Interviewer: We start with a nanobody against a CUB domain of the Drosophila melanogaster cubilin homolog.

The target is: CNGMLSAQSGRLRYPPEGTGYEHNAQCAWVIRTNESLVVNVTFNSFDVEDSTECRFDWLQINDGRSAAAQIIGRYCGNHLPHGGNIVSSGNQLYLWFRSDNSTAKEGFDLTWNSM

The starting binder is: EVQLVESGGGLVQPGGSLTLSCAASGSDFGITHSAWYRQAPGKKRELVAGIRYSGGAAYMDSVKGRFTISRDNAKNSVYLQMNSLRAEDTAVYYCAAIFYNPSNPYRRSVYWGQGTLVTVSS

Folding the sequences together gives this model.
Amino acid sequence: CNGMLSAQSGRLRYPPEGTGYEHNAQCAWVIRTNESLVVNVTFNSFDVEDSTECRFDWLQINDGRSAAAQIIGRYCGNHLPHGGNIVSSGNQLYLWFRSDNSTAKEGFDLTWNSM
Amino acid sequence: EVQLVESGGGLVQPGGSLTLSCAASGSDFGITHSAWYRQAPGKKRELVAGIRYSGGAAYMDSVKGRFTISRDNAKNSVYLQMNSLRAEDTAVYYCAAIFYNPSNPYRRSVYWGQGTLVTVSS
Repeated sequence: CNGMLSAQSGRLRYPPEGTGYEHNAQCAWVIRTNESLVVNVTFNSFDVEDSTECRFDWLQINDGRSAAAQIIGRYCGNHLPHGGNIVSSGNQLYLWFRSDNSTAKEGFDLTWNSM
Repeated sequence: EVQLVESGGGLVQPGGSLTLSCAASGSDFGITHSAWYRQAPGKKRELVAGIRYSGGAAYMDSVKGRFTISRDNAKNSVYLQMNSLRAEDTAVYYCAAIFYNPSNPYRRSVYWGQGTLVTVSS
């Protein structure tokens, strides 16, 4: 559950089958497009264990290629991240999913395209 | 309120040229990024070319050297010059744009036009 996603558009569904995400997961993805373009992400679904300040399970999104890049947000619960749409400032987005050893939810499903 | 209107599509012979235009209206802010997409019958919508505010552009391989994307920021407009057209370029062409958002630069909507049909046929 890690990857460099370099296509001009695509879909990321985690977990890839609809059985809920695994316990103690640590997953990271980078969406990368042409250096003259930006990444537009649209969430189709999102259900990650809710907690105060998302301290147990989360999807974190950074504006850049790694966790060192500016944090756009950290998301949990059953509302679409950032209102369902995120646009990067450059050509890369970093996605970092973490789960603890307790209740798993459905995870997330997103599409991206290059702009 | 915000609208993108494409124009310039039509029927053209192979080897011919067309210029597509995309004019934005209804926004107080300019286009930051824009792209042309196309969708042929039975195929998924695909990126053709994109352009950012400064004029930096990118193209899909099959159109590189034949198509040129450009923009006129004063008119809030984006153009696609299509030369050396081929039958496989037949598709509905869609303009997409993202506008500047001073409140939240990451919370921006992509707006889409209604499309303009390009048919390349002998």

How does it sit?

Designer: All structures and outcomes here are computed, not measured. Numbering is sequential along each chain, not an antibody scheme.

The binder's Ala35, Ala96, Ile98 and Val110 surround target Met115, and its Tyr37 hydrogen-bonds to target Asn113 and the Ser114 backbone. CDR1 touches target Val38, while CDR2 lies along target Asn34, Ser36 and Leu37. In CDR3, Tyr106 reaches target Asp63, Gln70 and Ile72, and Arg108 rests on target Val87.

Interviewer: In the first round, does Y106V bind more tightly or more loosely?

Designer: Neither; predicted binding is about the same. Valine touches target Gln70 but gives up tyrosine's hydrogen bonds to it and to Asp63, suggesting they bring little net benefit. The start remains the working design.

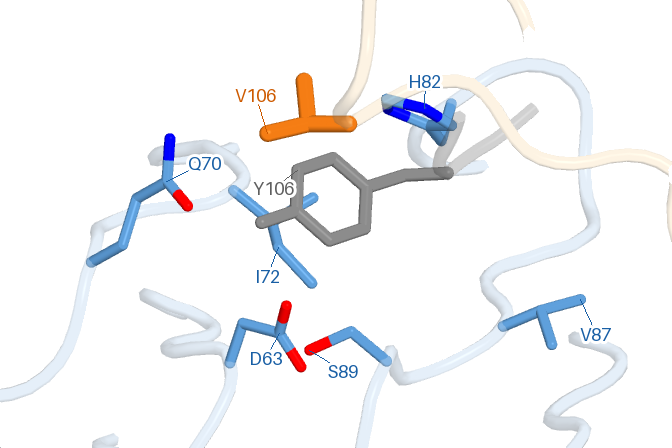
Y106V near target Asp63, Gln70 and Ile72, with the old side chain gray, the new one orange and target residues blue. Only one of the repeated predictions is pictured each time, with dashes for its possible hydrogen bonds; the text follows the consensus of the predictions, so the two can differ.

Interviewer: Is A58R with N104D and Y106P worse at binding?

Designer: Yes, predicted to be far worse. The original residues touch target Asn34 and Leu37, graze His82, and bond to Asp63 and Gln70, respectively. The variant has no reliable placement, so I can't single out a cause.

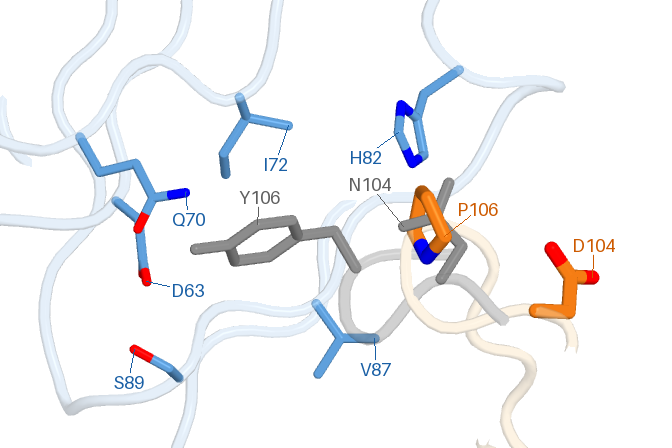
Y106P and N104D laid onto the earlier pose, near target Asp63, Gln70 and His82.

Interviewer: G50R, R108H and S109P together: gain, loss or neutral?

Designer: A large predicted loss. Binder Gly50 and Ser109 only skim the target, while Arg108 holds target Val87 and the Ser88 backbone. No dependable pose emerges to show what replaces those contacts.

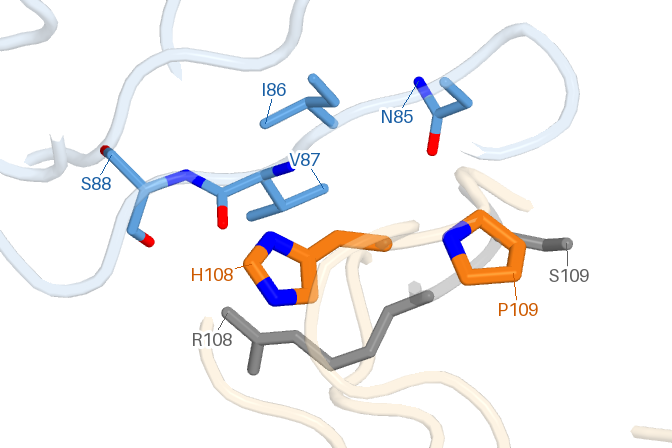
R108H and S109P laid onto the earlier pose, near target Asn85, Val87 and Ser88.

Interviewer: Does A96Y tighten or loosen binding?

Designer: It loosens predicted binding greatly. Alanine sits against target Met115, and tyrosine probably doesn't fit there, though its position is unresolved.

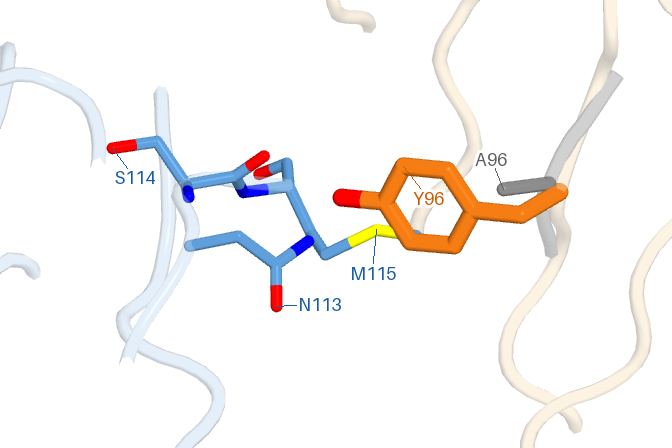
A96Y laid onto the earlier pose, near target Asn113 and Met115.

Interviewer: Is Y106L worse than the working design?

Designer: No, it's predicted to be better, and it becomes the working design. Leucine trades tyrosine's hydrogen bonds for packing against target Gln70, while its backbone bonds to target His82. Reaching further than valine, it may seat the loop better.

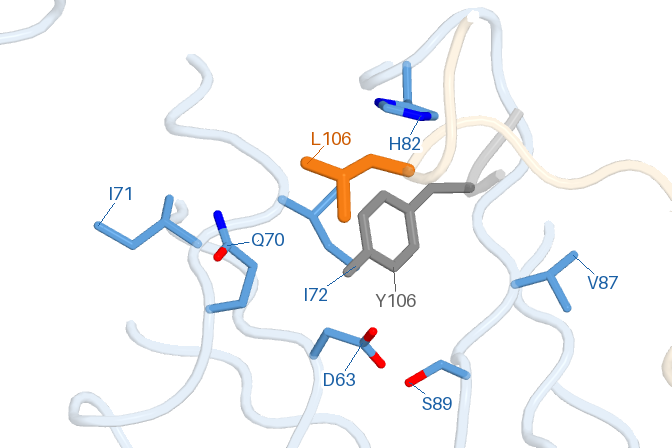
Y106L near target Asp63, Gln70 and His82.

Interviewer: How would you label H33L with A58L and A97R?

Designer: A large predicted loss, with no trustworthy pose. Beforehand, these positions meet target Val38, lie on Asn34 and Leu37, and brush Met115. Enlarging two alanines may cause crowding, but the changes can't be separated.

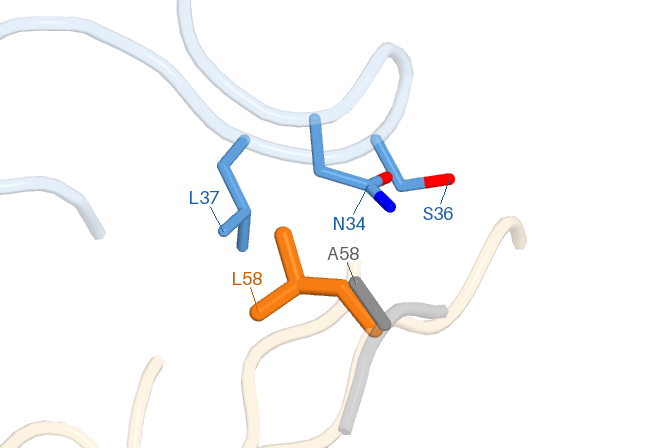
A58L laid onto the earlier pose, near target Asn34 and Leu37.

Interviewer: Is H33R with G56E and A58V tighter or looser?

Designer: Looser, by prediction. Binder Arg33 adds hydrogen bonds to the target's Ser36 and Met115 backbones, and the glutamate also bonds to Ser36. But binder position 58 loses target Asn34, and binder Ile98 loses target Val87. The lost packing may outweigh the new bonds.

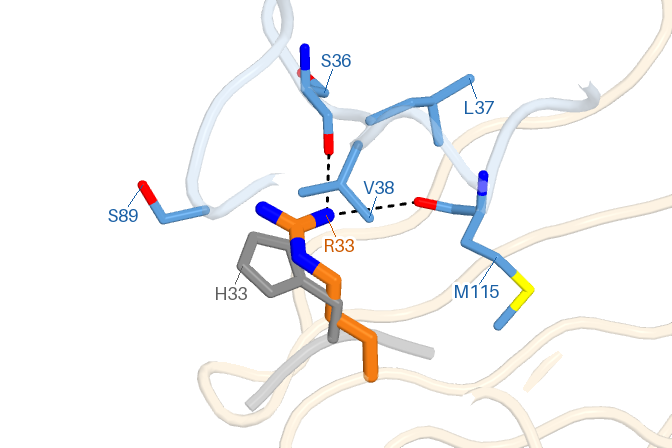
H33R near target Ser36, Val38 and Met115.

Interviewer: Do F29Y, Y100Q and R107Y make binding worse?

Designer: No, predicted binding improves, and all three carry forward. Binder positions 29 and 100 have no steady target contact before or after. Binder Tyr107 stays against target His82, without arginine's bond to its backbone. Elsewhere, binder Arg52, Ile98 and Trp112 gain contact with target Ser36, Val38 and Met115, respectively, so the benefit may be indirect.

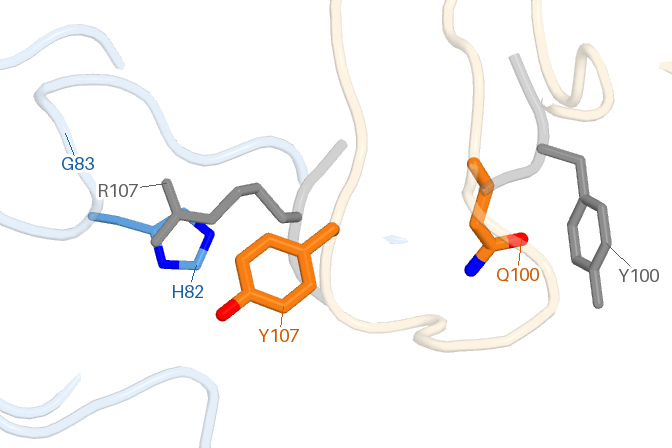
R107Y and Y100Q, with target His82 and Gly83.

Interviewer: Is the reversal Y107R a gain, a loss or neutral?

Designer: Neutral in the predictions, so tyrosine stays. Both residues lie against target His82, and arginine's restored backbone bond makes little difference. That suggests the previous gain owes more to the other two changes.

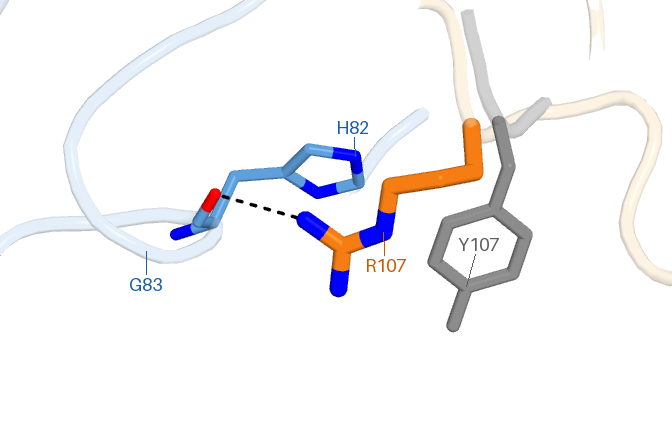
Y107R near target His82 and Gly83.

Interviewer: Does H33L bind more tightly or more loosely?

Designer: More loosely, as modelled. Leucine keeps histidine's contact with target Val38. Binder Arg52 gains a bond to the target's Ser89 backbone, while binder Leu47 leaves target Gln8. A purely nonpolar side chain may suit the nearby backbone groups poorly.

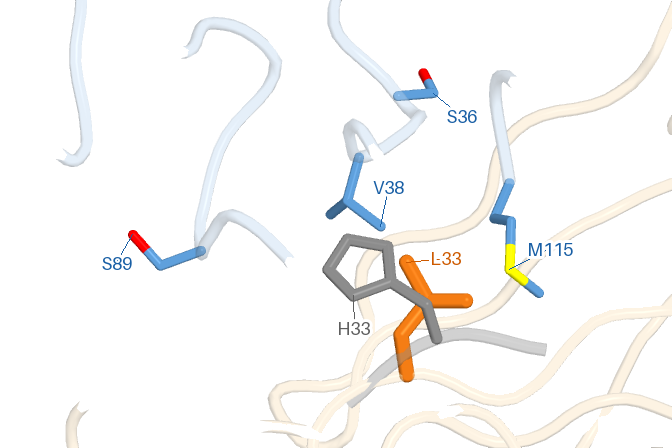
H33L near target Ser36, Val38 and Met115.

Interviewer: Is I98W worse?

Designer: Yes, predicted to be far worse. Isoleucine fits among target Val38, Val87 and Met115. Tryptophan is probably too bulky for that hydrophobic patch, though the variant can't be placed with confidence.

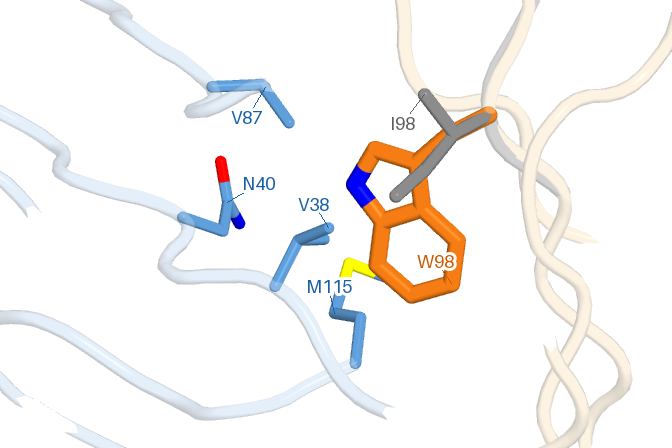
I98W laid onto the earlier pose, near target Val38, Val87 and Met115.

Interviewer: What label goes on H33R with I98V and S109F?

Designer: A large predicted loss. Arginine again bonds to the target's Ser36 and Met115 backbones, but the shorter valine loses target Val38, and phenylalanine only grazes target Asn85 and Val87. Binder Leu47, Arg52 and Ala58 also shed contacts, suggesting a poorer fit overall.

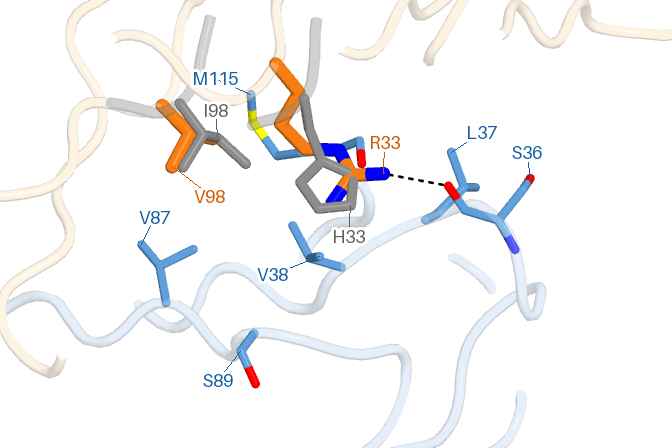
H33R and I98V near target Ser36, Val38, Val87 and Met115.

Interviewer: Do Y53R, Q100Y and L106Y tighten or loosen binding?

Designer: They loosen predicted binding greatly. Binder positions 53 and 100 still lack steady contacts, and its Tyr106 keeps target Gln70 while adding a backbone bond to target His82. Two earlier gains disappear, which may matter: binder Ile98 against target Val38, and binder Trp112 against target Met115.

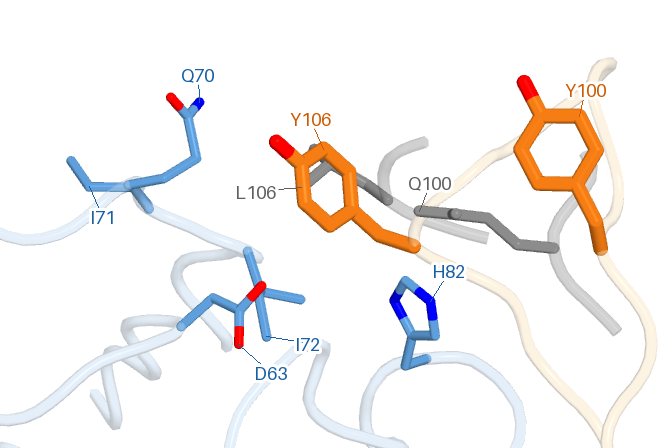
L106Y and Q100Y, with target Asp63, Gln70 and His82.

Interviewer: Is L106W worse than the working design?

Designer: Yes, it's predicted to be worse. Leucine rests on target Gln70, whereas tryptophan finds no stable contact. Binder His33 picks up target Leu37, apparently without compensating.

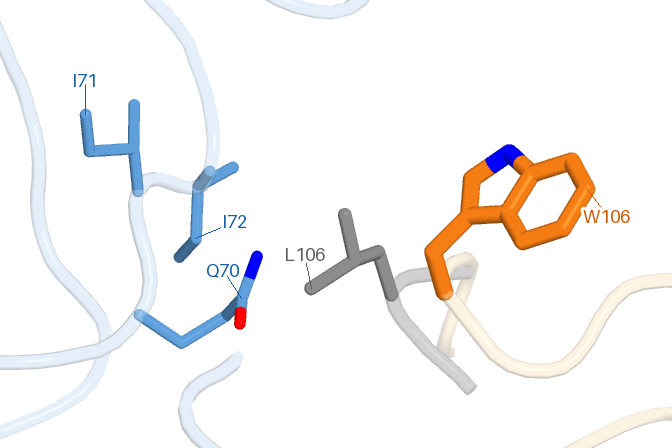
L106W near target Gln70, Ile71 and Ile72.

Interviewer: R108H alone: gain, loss or neutral?

Designer: A predicted loss. In the working design, arginine forms a salt bridge with target Asp63, bonds to the Val87 backbone and lies along Val87 through Ser89. Histidine, shorter and mostly uncharged, keeps only the Val87 packing, and binder Tyr37 loses its bond to target Asn113. Reach and charge probably both count.

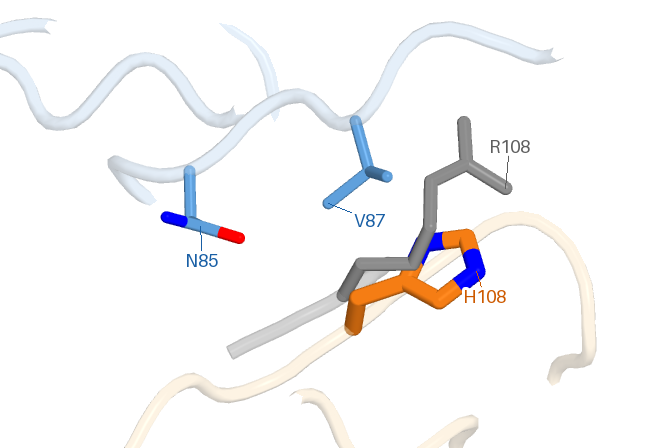
R108H near target Asn85 and Val87, with the old binder laid onto the new pose.

Interviewer: Is V110F tighter or looser?

Designer: Far looser, by prediction. Phenylalanine keeps target Met115 and adds Asn40, but binder Trp112 loses that methionine and binder Ile98 loses target Val38. Despite some new contacts elsewhere, the ring may disturb its neighbours' fit.

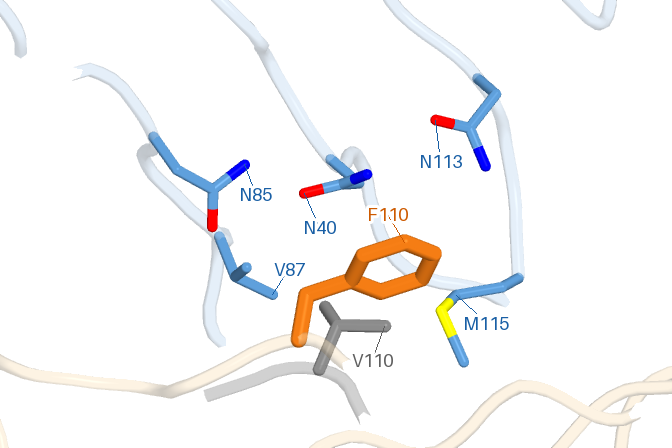
V110F near target Asn40 and Met115.

Interviewer: Is G56S with I98L and R108N worse?

Designer: Yes, predicted to be much worse, and the binder shifts. Serine has no steady contact, leucine loses target Val38, and asparagine gives up the salt bridge to target Asp63, merely brushing Asn85. The binder's framework and CDR2 lose contacts too. This round isolates no single change.

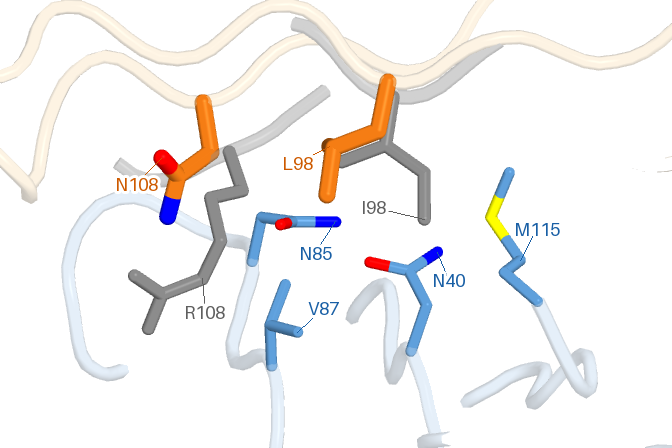
R108N and I98L near target Asn85, Val87 and Met115, with the old binder laid onto the new pose.

Interviewer: How would you label G50M?

Designer: A large predicted loss, without a credible pose. Glycine lightly touches target Leu37, and there may be no room for a long side chain, which also fits the round containing G50R.

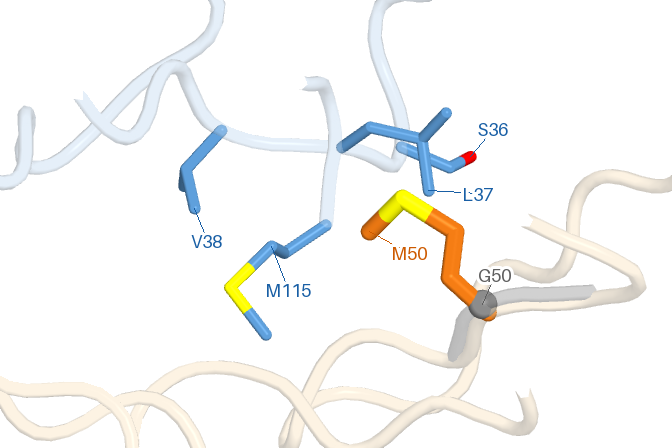
G50M laid onto the earlier pose, near target Ser36, Leu37 and Val38.

Interviewer: Does H33N bind more tightly or more loosely?

Designer: More tightly, as modelled, and it is kept. Asparagine retains target Val38 and adds hydrogen bonds to the Ser36 and Met115 backbones, although binder Ile98 loses its Val38 contact. Arginine makes those bonds too, in losing combinations; asparagine may supply them with less crowding.

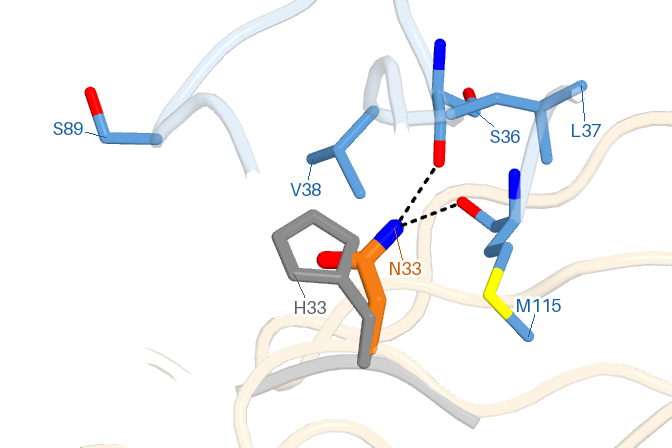
H33N near target Ser36, Val38 and Met115.

Interviewer: Which design is best overall?

Designer: The one carrying F29Y, H33N, Y100Q, Y106L and R107Y. It is predicted to bind far better than the start, with moderate confidence in its interface.

Its sequence is: EVQLVESGGGLVQPGGSLTLSCAASGSDYGITNSAWYRQAPGKKRELVAGIRYSGGAAYMDSVKGRFTISRDNAKNSVYLQMNSLRAEDTAVYYCAAIFQNPSNPLYRSVYWGQGTLVTVSS

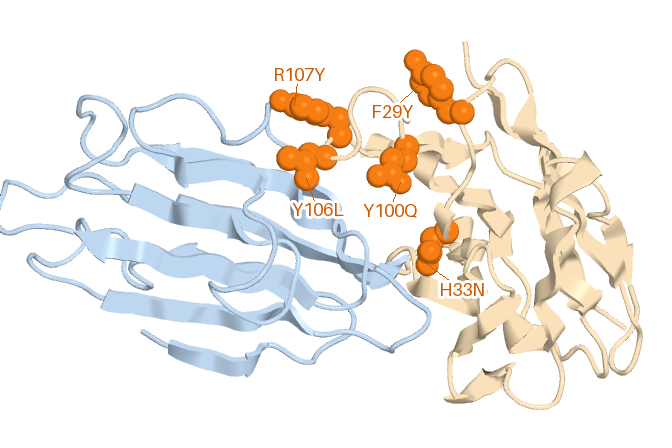
The final complex, with the target pale blue, the binder pale orange and side chains that differ from the start as orange spheres.

Interviewer: What does this target want from a binder?

Designer: The predictions favor a snug hydrophobic fit around target Met115 and Val87, supplied by binder Ala35, Ile98, Val110 and Trp112. Beside that, they favor well-placed polar groups: the binder's compact Asn33 bonding to target backbone, its Tyr37 bonding to target Asn113, and its long, positive Arg108 reaching target Asp63. At binder position 106, leucine does best against target Gln70, while position 107 accepts tyrosine or arginine against target His82.

They disfavor added bulk at binder positions 50, 96, 98 and 110, along with leucine at 33, tryptophan at 106 and shorter side chains at 108. Extra hydrogen bonds are no assurance of better predicted binding, especially when the surrounding packing is lost.